Editing a minibinder against the bacterial ribosomal silencing factor RsfS

The target is RsfS, with the sequence: MDSKEKALKTAEFLHDKKAQDIKILELKELTIITDYFVICSAESTTQVKALAEYLQETMQQEGYKLYGIEGFSHAHWVLMDYGDVIVHIFLEETRRYYDLERLWLDAPRIQIEKITSDKSRAVYR

The starting binder is: MDKEEAEKLLEELKEALKNGDYDKIFEVMKKAHPLVKKYYKNSDDEYAKPFIKYAETSLKSKRYSKLMAIRYLVALLEIIKKQ

Computed backbone of the complex, before any changes:
């Protein structure tokens, strides 16, 4: 399973659960930390927790190993480490405060349109 | 100035992470720690106290995680933006 497919899958699950402003940063050539960041926003700490729980359940069903999770109880910034993909679920105001995306302004962004296109093809019959 | 020091450290850490130089990554985080600890000393940031405690253990054992590196990057960025 390549890391890009894993990143797209996490974004798809977050989108299905109504996460907002989903961005995928391609970091493979920029840092050894991970291959991708998947970053999204939620409107409340309740929604942040719901997103994290849903992602954990759906990713486990897909056979992906969760190596670590931080920030779940406070739920302003939940960080989920899937190895070559790290998922960041932020309360909207917390996302603006930390401005994580500024660390790699030069990172390519993967377009959300690829996620929608894949779903359309899955129903083709 | 704390801003200028943080800018230099951020650039050094990003370059070390890009190059995959594990010894250099450790040395830059160790060098950044006094500045980051000073910044977080009286912080209301819920992540600050657990991060500093974990980081000090990791620096003594000369072991670190990718999440620790992310936390240093974010901390340095906060210092740059506040100054």
């Amino acid at each position: 399973m390549d890391s890009k497919e894993k990143a797209l899958k996490t974004a798809e699950f977050l989108h299905d659960k109504k996460a907002q402003d989903i961005k995928i940063l391609e970091l493979k050539e920029l840092t050894i930390i991970t291959d991708y960041f998947v970053i999204c926003s939620a409107e409340s700490t309740t929604q942040v927790k719901a997103l994290a729980e849903y992602l954990q359940e759906t990713m486990q069903q897909e056979g992906y190993k969760l190596y670590g999770i931080e920030g779940f109880s406070h739920a302003h910034w939940v960080l989920m480490d899937y190895g070559d993909v790290i998922v960041h679920i932020f309360l909207e105001e917390t996302r603006r405060y930390y401005d994580l995306e500024r660390l790699w302004l030069d990172a390519p962004r993967i377009q959300i349109e690829k996620i929608t296109s894949d779903k359309s093809r899955a129903v083709y019959r | 100035m704390d801003k200028e020091e943080a800018e230099k450290l951020l650039e050094e850490l990003k370059e070390a992470l890009k190059n995959g130089d594990y010894d250099k990554i450790f040395e830059v985080m160790k060098k950044a720690h006094p500045l980051v600890k000073k910044y977080y000393k009286n912080s209301d940031d819920e992540y600050a106290k657990p991060f500093i405690k974990y980081a000090e253990t990791s620096l003594k054992s000369k072991r670190y995680s990718k999440l620790m590196a992310i936390r240093y990057l974010v901390a340095l960025l906060e210092i740059i933006k506040k100054q």

Nothing here was measured: every structure and outcome is computed by a structure prediction model.

The first candidate changes Y to K at position 54 and L to F at position 67 of the binder. Y54 has no lasting contact with the target, and L67 rests against the target's E70. The modelled interface improves, so this candidate becomes the template, the design on which further edits are made. K54 forms a salt bridge with that glutamate, while F67 spreads over the target's G68, I69, E70, L79, M80, D81 and I86. A flat ring plausibly suits this strand surface, though either edit could supply the gain.

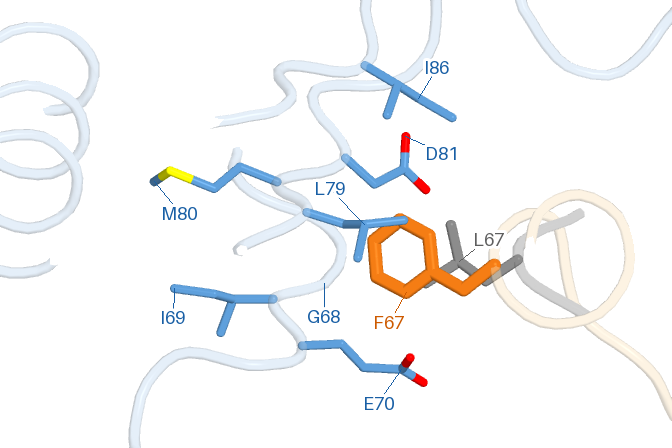
L to F at position 67 beside the target's G68 to E70, L79 to D81 and I86, with the old side chain gray, the new one orange and target residues blue. Dashes in these pictures mark polar contacts in a single prediction; a bond that most other predictions lack is treated as absent in the text.

Next come L to M at position 10 and L to W at position 17, both in helix 1. L10 touches the target's L103, while L17 lies against its I33 and shares a backbone hydrogen bond with its I32. Predicted binding is greatly reduced. M10 only grazes L103, and W17 bonds to the target's T31 instead of I32. The bulky ring may disturb the fit along this loop.

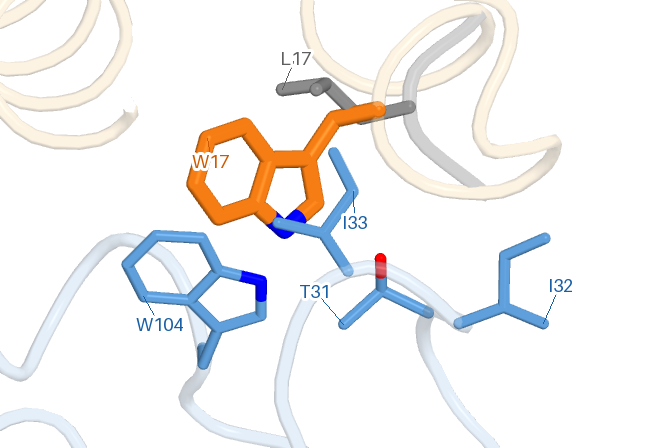
L to W at position 17, with the target's T31, I32, I33 and W104.

Y to V at position 22 is paired with K to V at position 82. The original residues touch the target's I32 and Y97, respectively. The candidate ranks about level with the template, which is kept. Neither valine holds on to the target, suggesting that both lost contacts are dispensable.

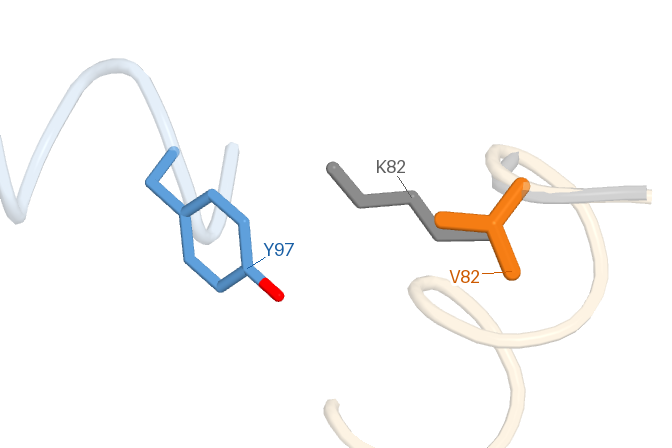
K to V at position 82, with the target's Y97.

In helix 4, I goes to L at position 70 and L to A at position 73. I70 nestles among the target's I33, F37, W77, L79, I86 and H88, and L73 meets its L103 and W104. The modelled interface deteriorates sharply. L70 reaches only F37 and W104, and A73 only L103. Together the edits probably leave a hydrophobic surface poorly filled.

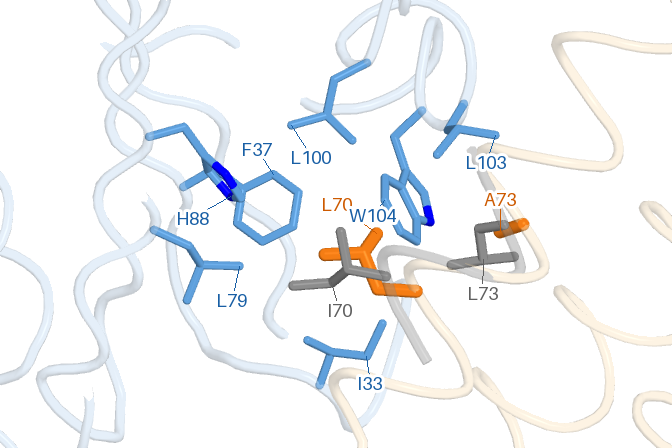
I to L at position 70 and L to A at position 73, with the target's I33, F37, L79, H88, L103 and W104.

Another candidate has L to F at position 10 and K to R at position 66. L10 contacts the target's L103. K66 lies along the target's I33 and I86, pairs with its D81 and hydrogen-bonds to the backbone of its G83. This ranks far worse. F10 still meets L103 and R66 keeps the salt bridge, but both R66 and the binder's I70 lose the target's I86. Preserving charge may not preserve fit, although F10 could also be responsible.

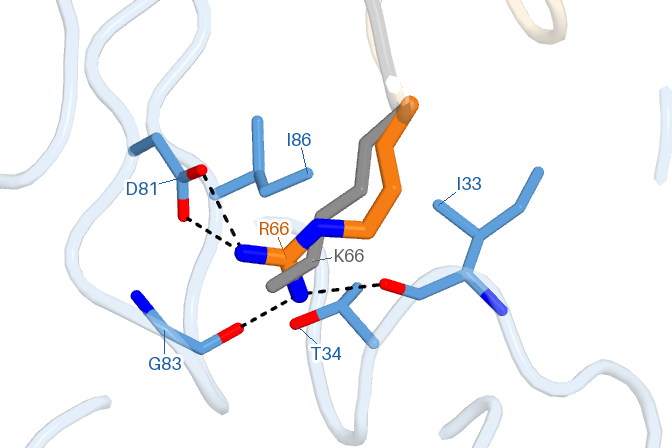
K to R at position 66, with the target's I33, T34, D81, G83 and I86.

R to K at position 71 comes with V to P at position 74. R71 forms a salt bridge with the target's E70, and V74 sits against its W77 and Y98. The pair is predicted to be very harmful. Both new residues keep those partners, yet the binder's I70 loses the target's W77, L79 and I86. Proline cannot donate a backbone hydrogen bond, so it likely distorts helix 4.

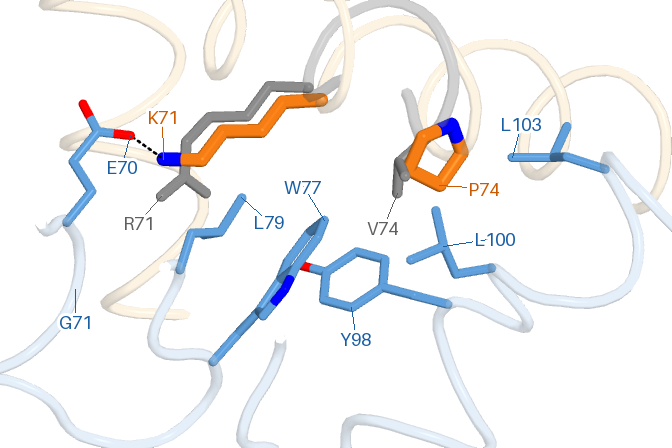
V to P at position 74 and R to K at position 71, with the target's E70, W77, L79, Y98 and L100.

Now L becomes F at position 17, and K becomes R at position 82. L17 holds the target's I32 and I33, and K82 touches its Y97. Predicted binding drops steeply. The new residues retain these contacts, and R82 adds a hydrogen bond, while the binder's Y47 and F67 lose the target's W77 and I86, respectively. The contacts explain little, but this is another poor result with a ring at position 17.

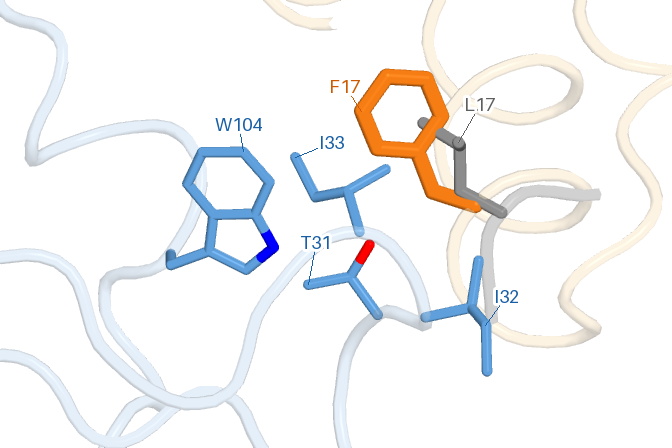
L to F at position 17, with the target's T31, I32, I33 and W104.

The following edits are Y to Q at position 47, in helix 3, and E to G at position 78, in helix 4. Y47 leans on the target's W77, while E78 touches its Y98 and hydrogen-bonds to its Y97. Predicted binding is improved, and both edits enter the template. Q47 meets the target's H74, and G78 has no persistent partner. The binder's Y39 and Y40 now reach the target's Y98, and the binder's R71 reaches W77. Trimming these side chains may let their neighbours settle closer, though the edits cannot be judged separately.

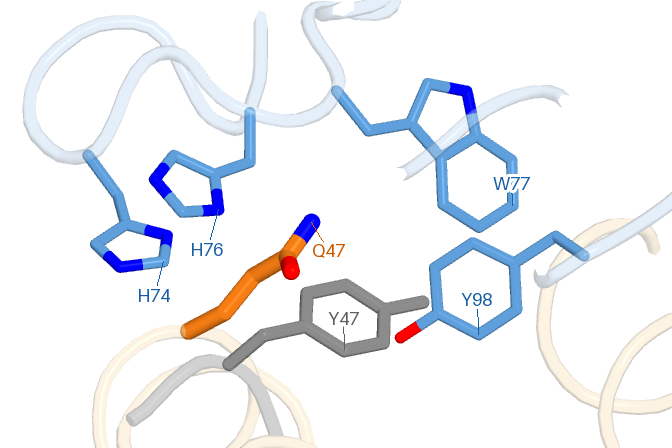
Y to Q at position 47, with the target's H74, H76, W77 and Y98.

On this template, L changes to N at position 73 and L to I at position 77. L73 contacts the target's L103 and W104, and L77 its R102 and L103. The candidate ranks worse. N73 loses W104, and I77 merely brushes L103. A polar amide probably suits this greasy patch poorly, and isoleucine may lack the reach of leucine.

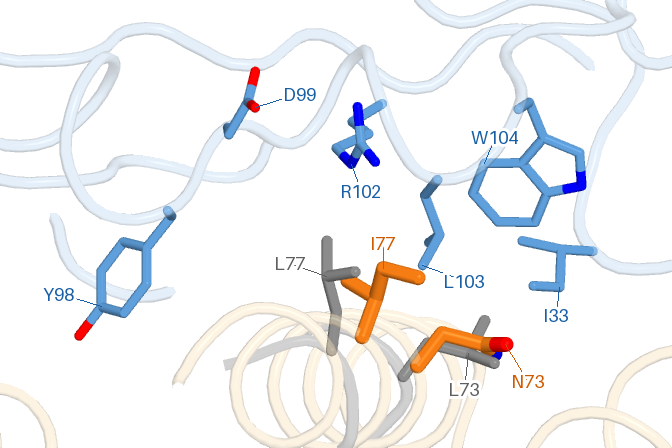
L to I at position 77 and L to N at position 73, with the target's R102, L103 and W104.

R to K at position 71 returns, with L to H at position 77. R71 engages the target's E70 and W77, and L77 its R102 and L103. Predicted binding is essentially unchanged, so the template stays. K71 keeps both partners and H77 keeps L103, although the salt bridge from the binder's K54 disappears. This tolerance of lysine points to proline as the earlier problem.

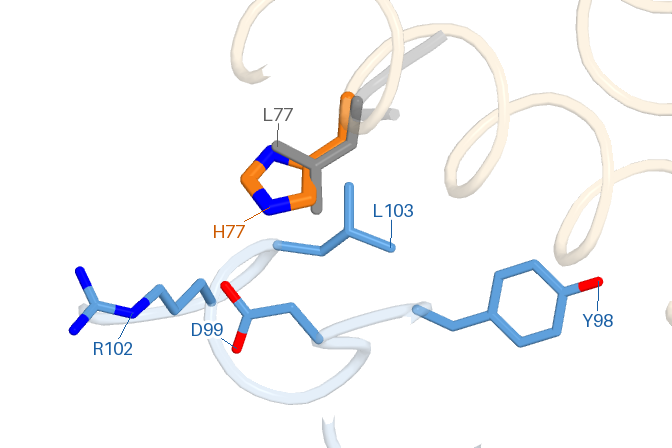
L to H at position 77, with the target's Y98, D99, R102 and L103.

F reverts to L at position 67, alongside A to N at position 69. F67 covers the target's strands around I69 and M80, whereas A69 hardly reaches its I33. The modelled interface deteriorates. N69 gains a firmer contact with I33, but L67 retains only the target's E70, L79 and I86. The smaller footprint is a likely cause.

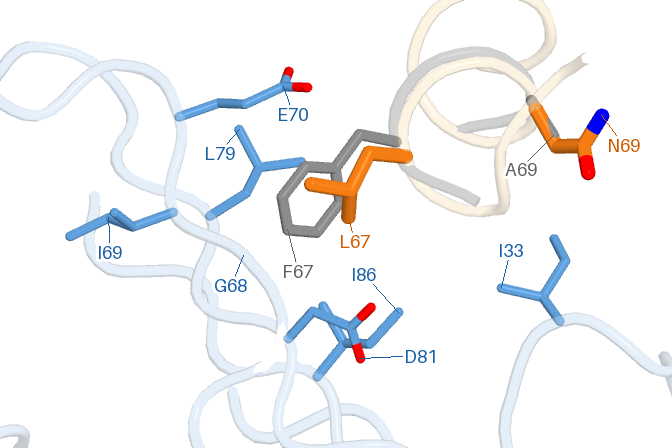
F to L at position 67 and A to N at position 69, with the target's I33, G68 to E70, L79, D81 and I86.

Y to F at position 64 accompanies R to K at position 71. Y64, in a loop, has no regular target partner, and R71 contacts the target's E70 and W77. The edits are predicted to be harmless but bring no gain, and are not adopted. F64 stays off the interface, and K71 stands in for arginine. The binder's K54 again loses its salt bridge, which therefore seems unimportant.

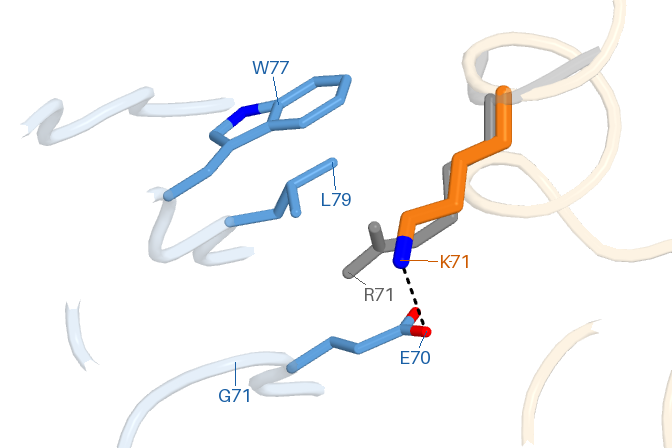
R to K at position 71, with the target's E70, G71, W77 and L79.

Here K becomes A at position 18, and R becomes M at position 71. K18 rests on the target's L30, while R71 pairs with its E70 and touches its W77. Predicted binding is reduced. A18 only skims the loop, and M71 keeps W77 but cannot form the salt bridge. Since lysine is tolerated at 71, positive charge may matter there, though the edit at 18 could contribute.

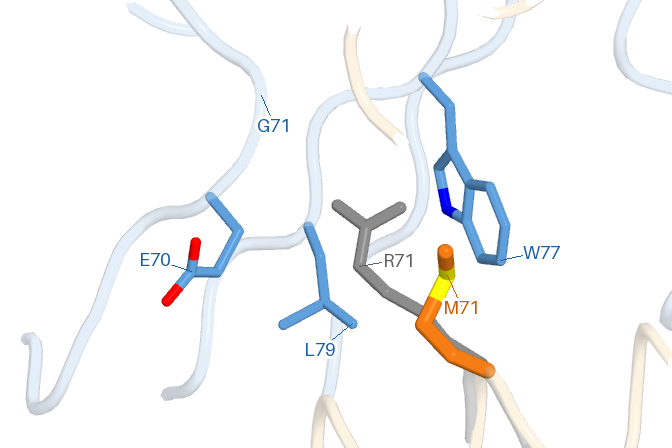
R to M at position 71, with the target's E70, G71, W77 and L79.

Y to I at position 22 is combined with I to L at position 70. Y22 touches the target's I32, and I70 fills the hydrophobic site around its F37. This combination ranks worse. I22 scarcely meets I32, and L70 shifts toward the target's W104, leaving W77, L79, I86 and H88. Because valine was tolerated at 22, the different branching of leucine at 70 is the likelier cause.

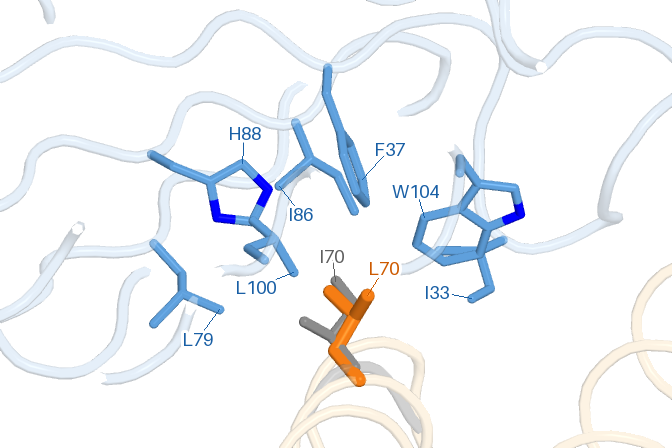
I to L at position 70, with the target's I33, F37, L79, I86, H88 and W104.

The next pair is Q to S at position 47 and L to M at position 77. Q47 contacts the target's H74, and L77 its R102 and L103. The modelled interface holds roughly steady, and the template is retained. Both replacements keep those partners, with M77 also reaching the target's D99. These positions appear to allow some variety.

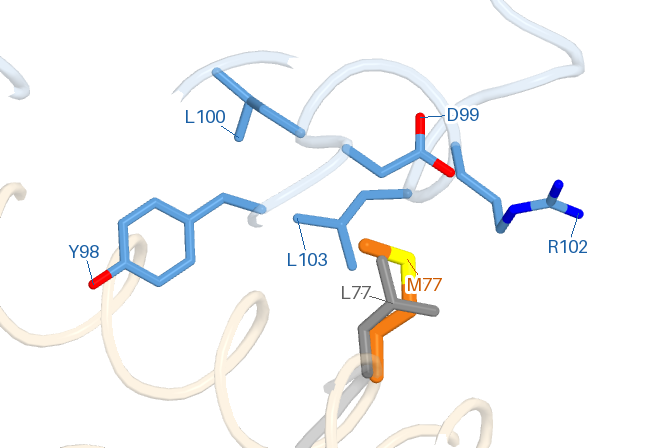
L to M at position 77, with the target's Y98, D99, L100, R102 and L103.

F to L at position 67 now appears with V to A at position 74. F67 lies across the target's strands, and V74 touches its W77 and Y98. The edits are predicted to be harmful. L67 gives up the target's G68, I69 and M80, and A74 gives up Y98. Both reduce nonpolar coverage, so either may be responsible.

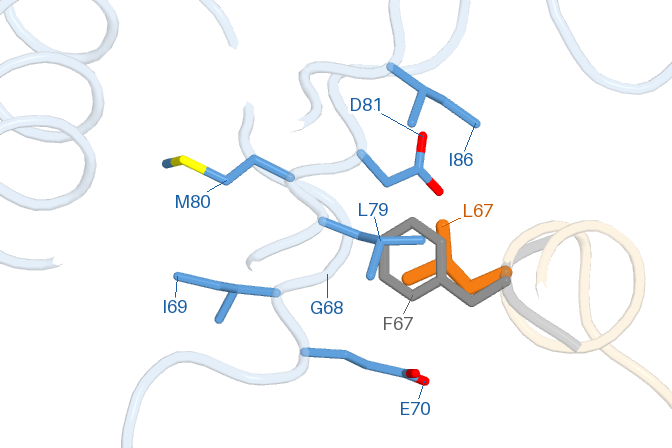
F to L at position 67, with the target's G68 to E70, L79 to D81 and I86.

L changes to N at position 17, and Y to W at position 22. L17 bonds to the backbone of the target's I32 and rests on its I33, while Y22 touches I32. Predicted binding falls. W22 keeps its contact and N17 keeps the backbone bond, but N17 loses I33. That loop probably prefers a nonpolar neighbour.

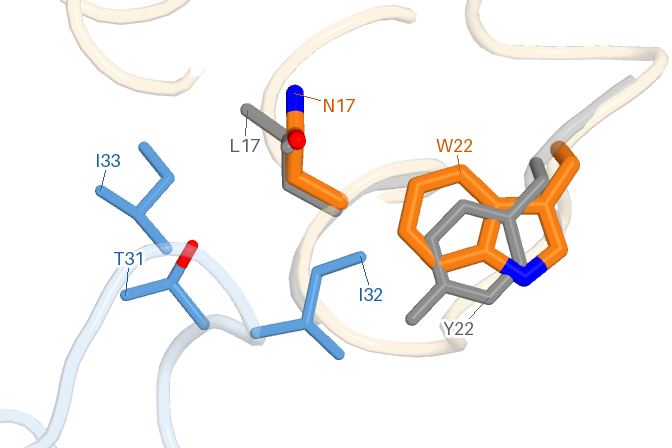
L to N at position 17 and Y to W at position 22, with the target's T31, I32 and I33.

L to A at position 17 joins F to Y at position 67. L17 sits against the target's I32 and I33, and F67 spans the strands bearing its I69 and M80. The result ranks worse. A17 preserves the loop contacts, but Y67 touches only the target's E70 and L79, and the binder's I70 loses L79 and I86. The added hydroxyl may keep the ring from lying flat, though the smaller residue at 17 could also cost something.

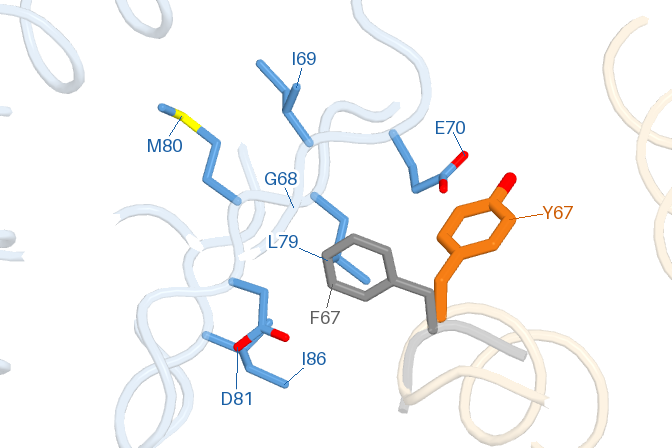
F to Y at position 67, with the target's G68 to E70, L79 to D81 and I86.

K to Q at position 18 is tried with I to M at position 70. K18 touches the target's L30, and I70 occupies the site lined by its F37, W77 and H88. The modelled interface deteriorates badly. Q18 keeps L30 and adds a hydrogen bond to the backbone of the target's E29, whereas M70 loses W77 and H88. As with leucine, the likely lesson is that hydrophobicity at 70 cannot replace the shape of isoleucine, although the edit at 18 is not ruled out.

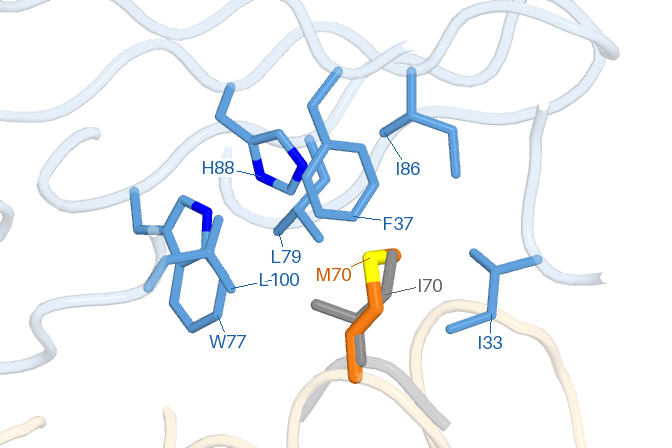
I to M at position 70, with the target's I33, F37, W77, L79, I86 and H88.

The best design is the template carrying Y to Q at position 47, Y to K at position 54, L to F at position 67 and E to G at position 78. It ranks far better than the start, and its interface is predicted with confidence.

Its sequence is: MDKEEAEKLLEELKEALKNGDYDKIFEVMKKAHPLVKKYYKNSDDEQAKPFIKKAETSLKSKRYSKFMAIRYLVALLGIIKKQ

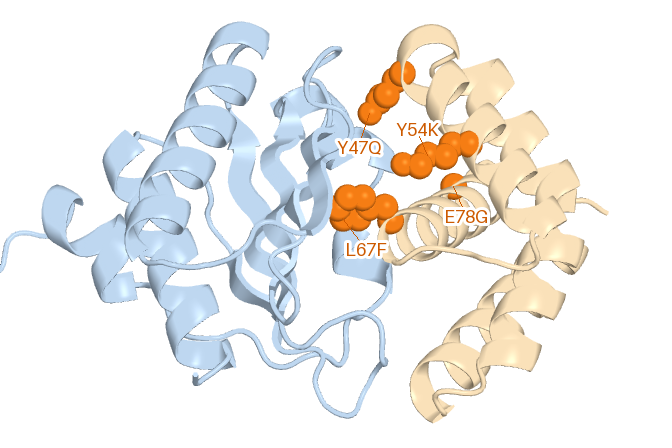
The whole final complex, with the target pale blue, the binder pale orange and side chains that differ from the start as orange spheres.

Against RsfS, the predictions favor a binder whose helix 4 fits closely over the hydrophobic strand surface. They favor phenylalanine at binder position 67, across the target's G68 to E70 and L79 to D81, and isoleucine at 70, among its F37, W77, L79 and I86. Leucine at 73 and valine at 74 extend this cover to the target's L103, W104 and Y98. Around that core, the preferred residues are lysine at 66 for the target's D81, arginine or lysine at 71 for its E70, and leucine at 17 for its I32 and I33. A small polar residue at 47 together with glycine at 78 is also favored, while 22, 64, 77 and 82 accept some substitutions.

The predictions argue against proline within helix 4, larger, smaller or polar replacements at 17, shrinking 73 or 74, making 73 polar, and removing the charge at 71. Even conservative swaps at 66, 67 and 70 appear only in candidates that rank below their template. Because every edit came with a partner, these preferences are firmest where several candidates agree, at 17, 67 and 70.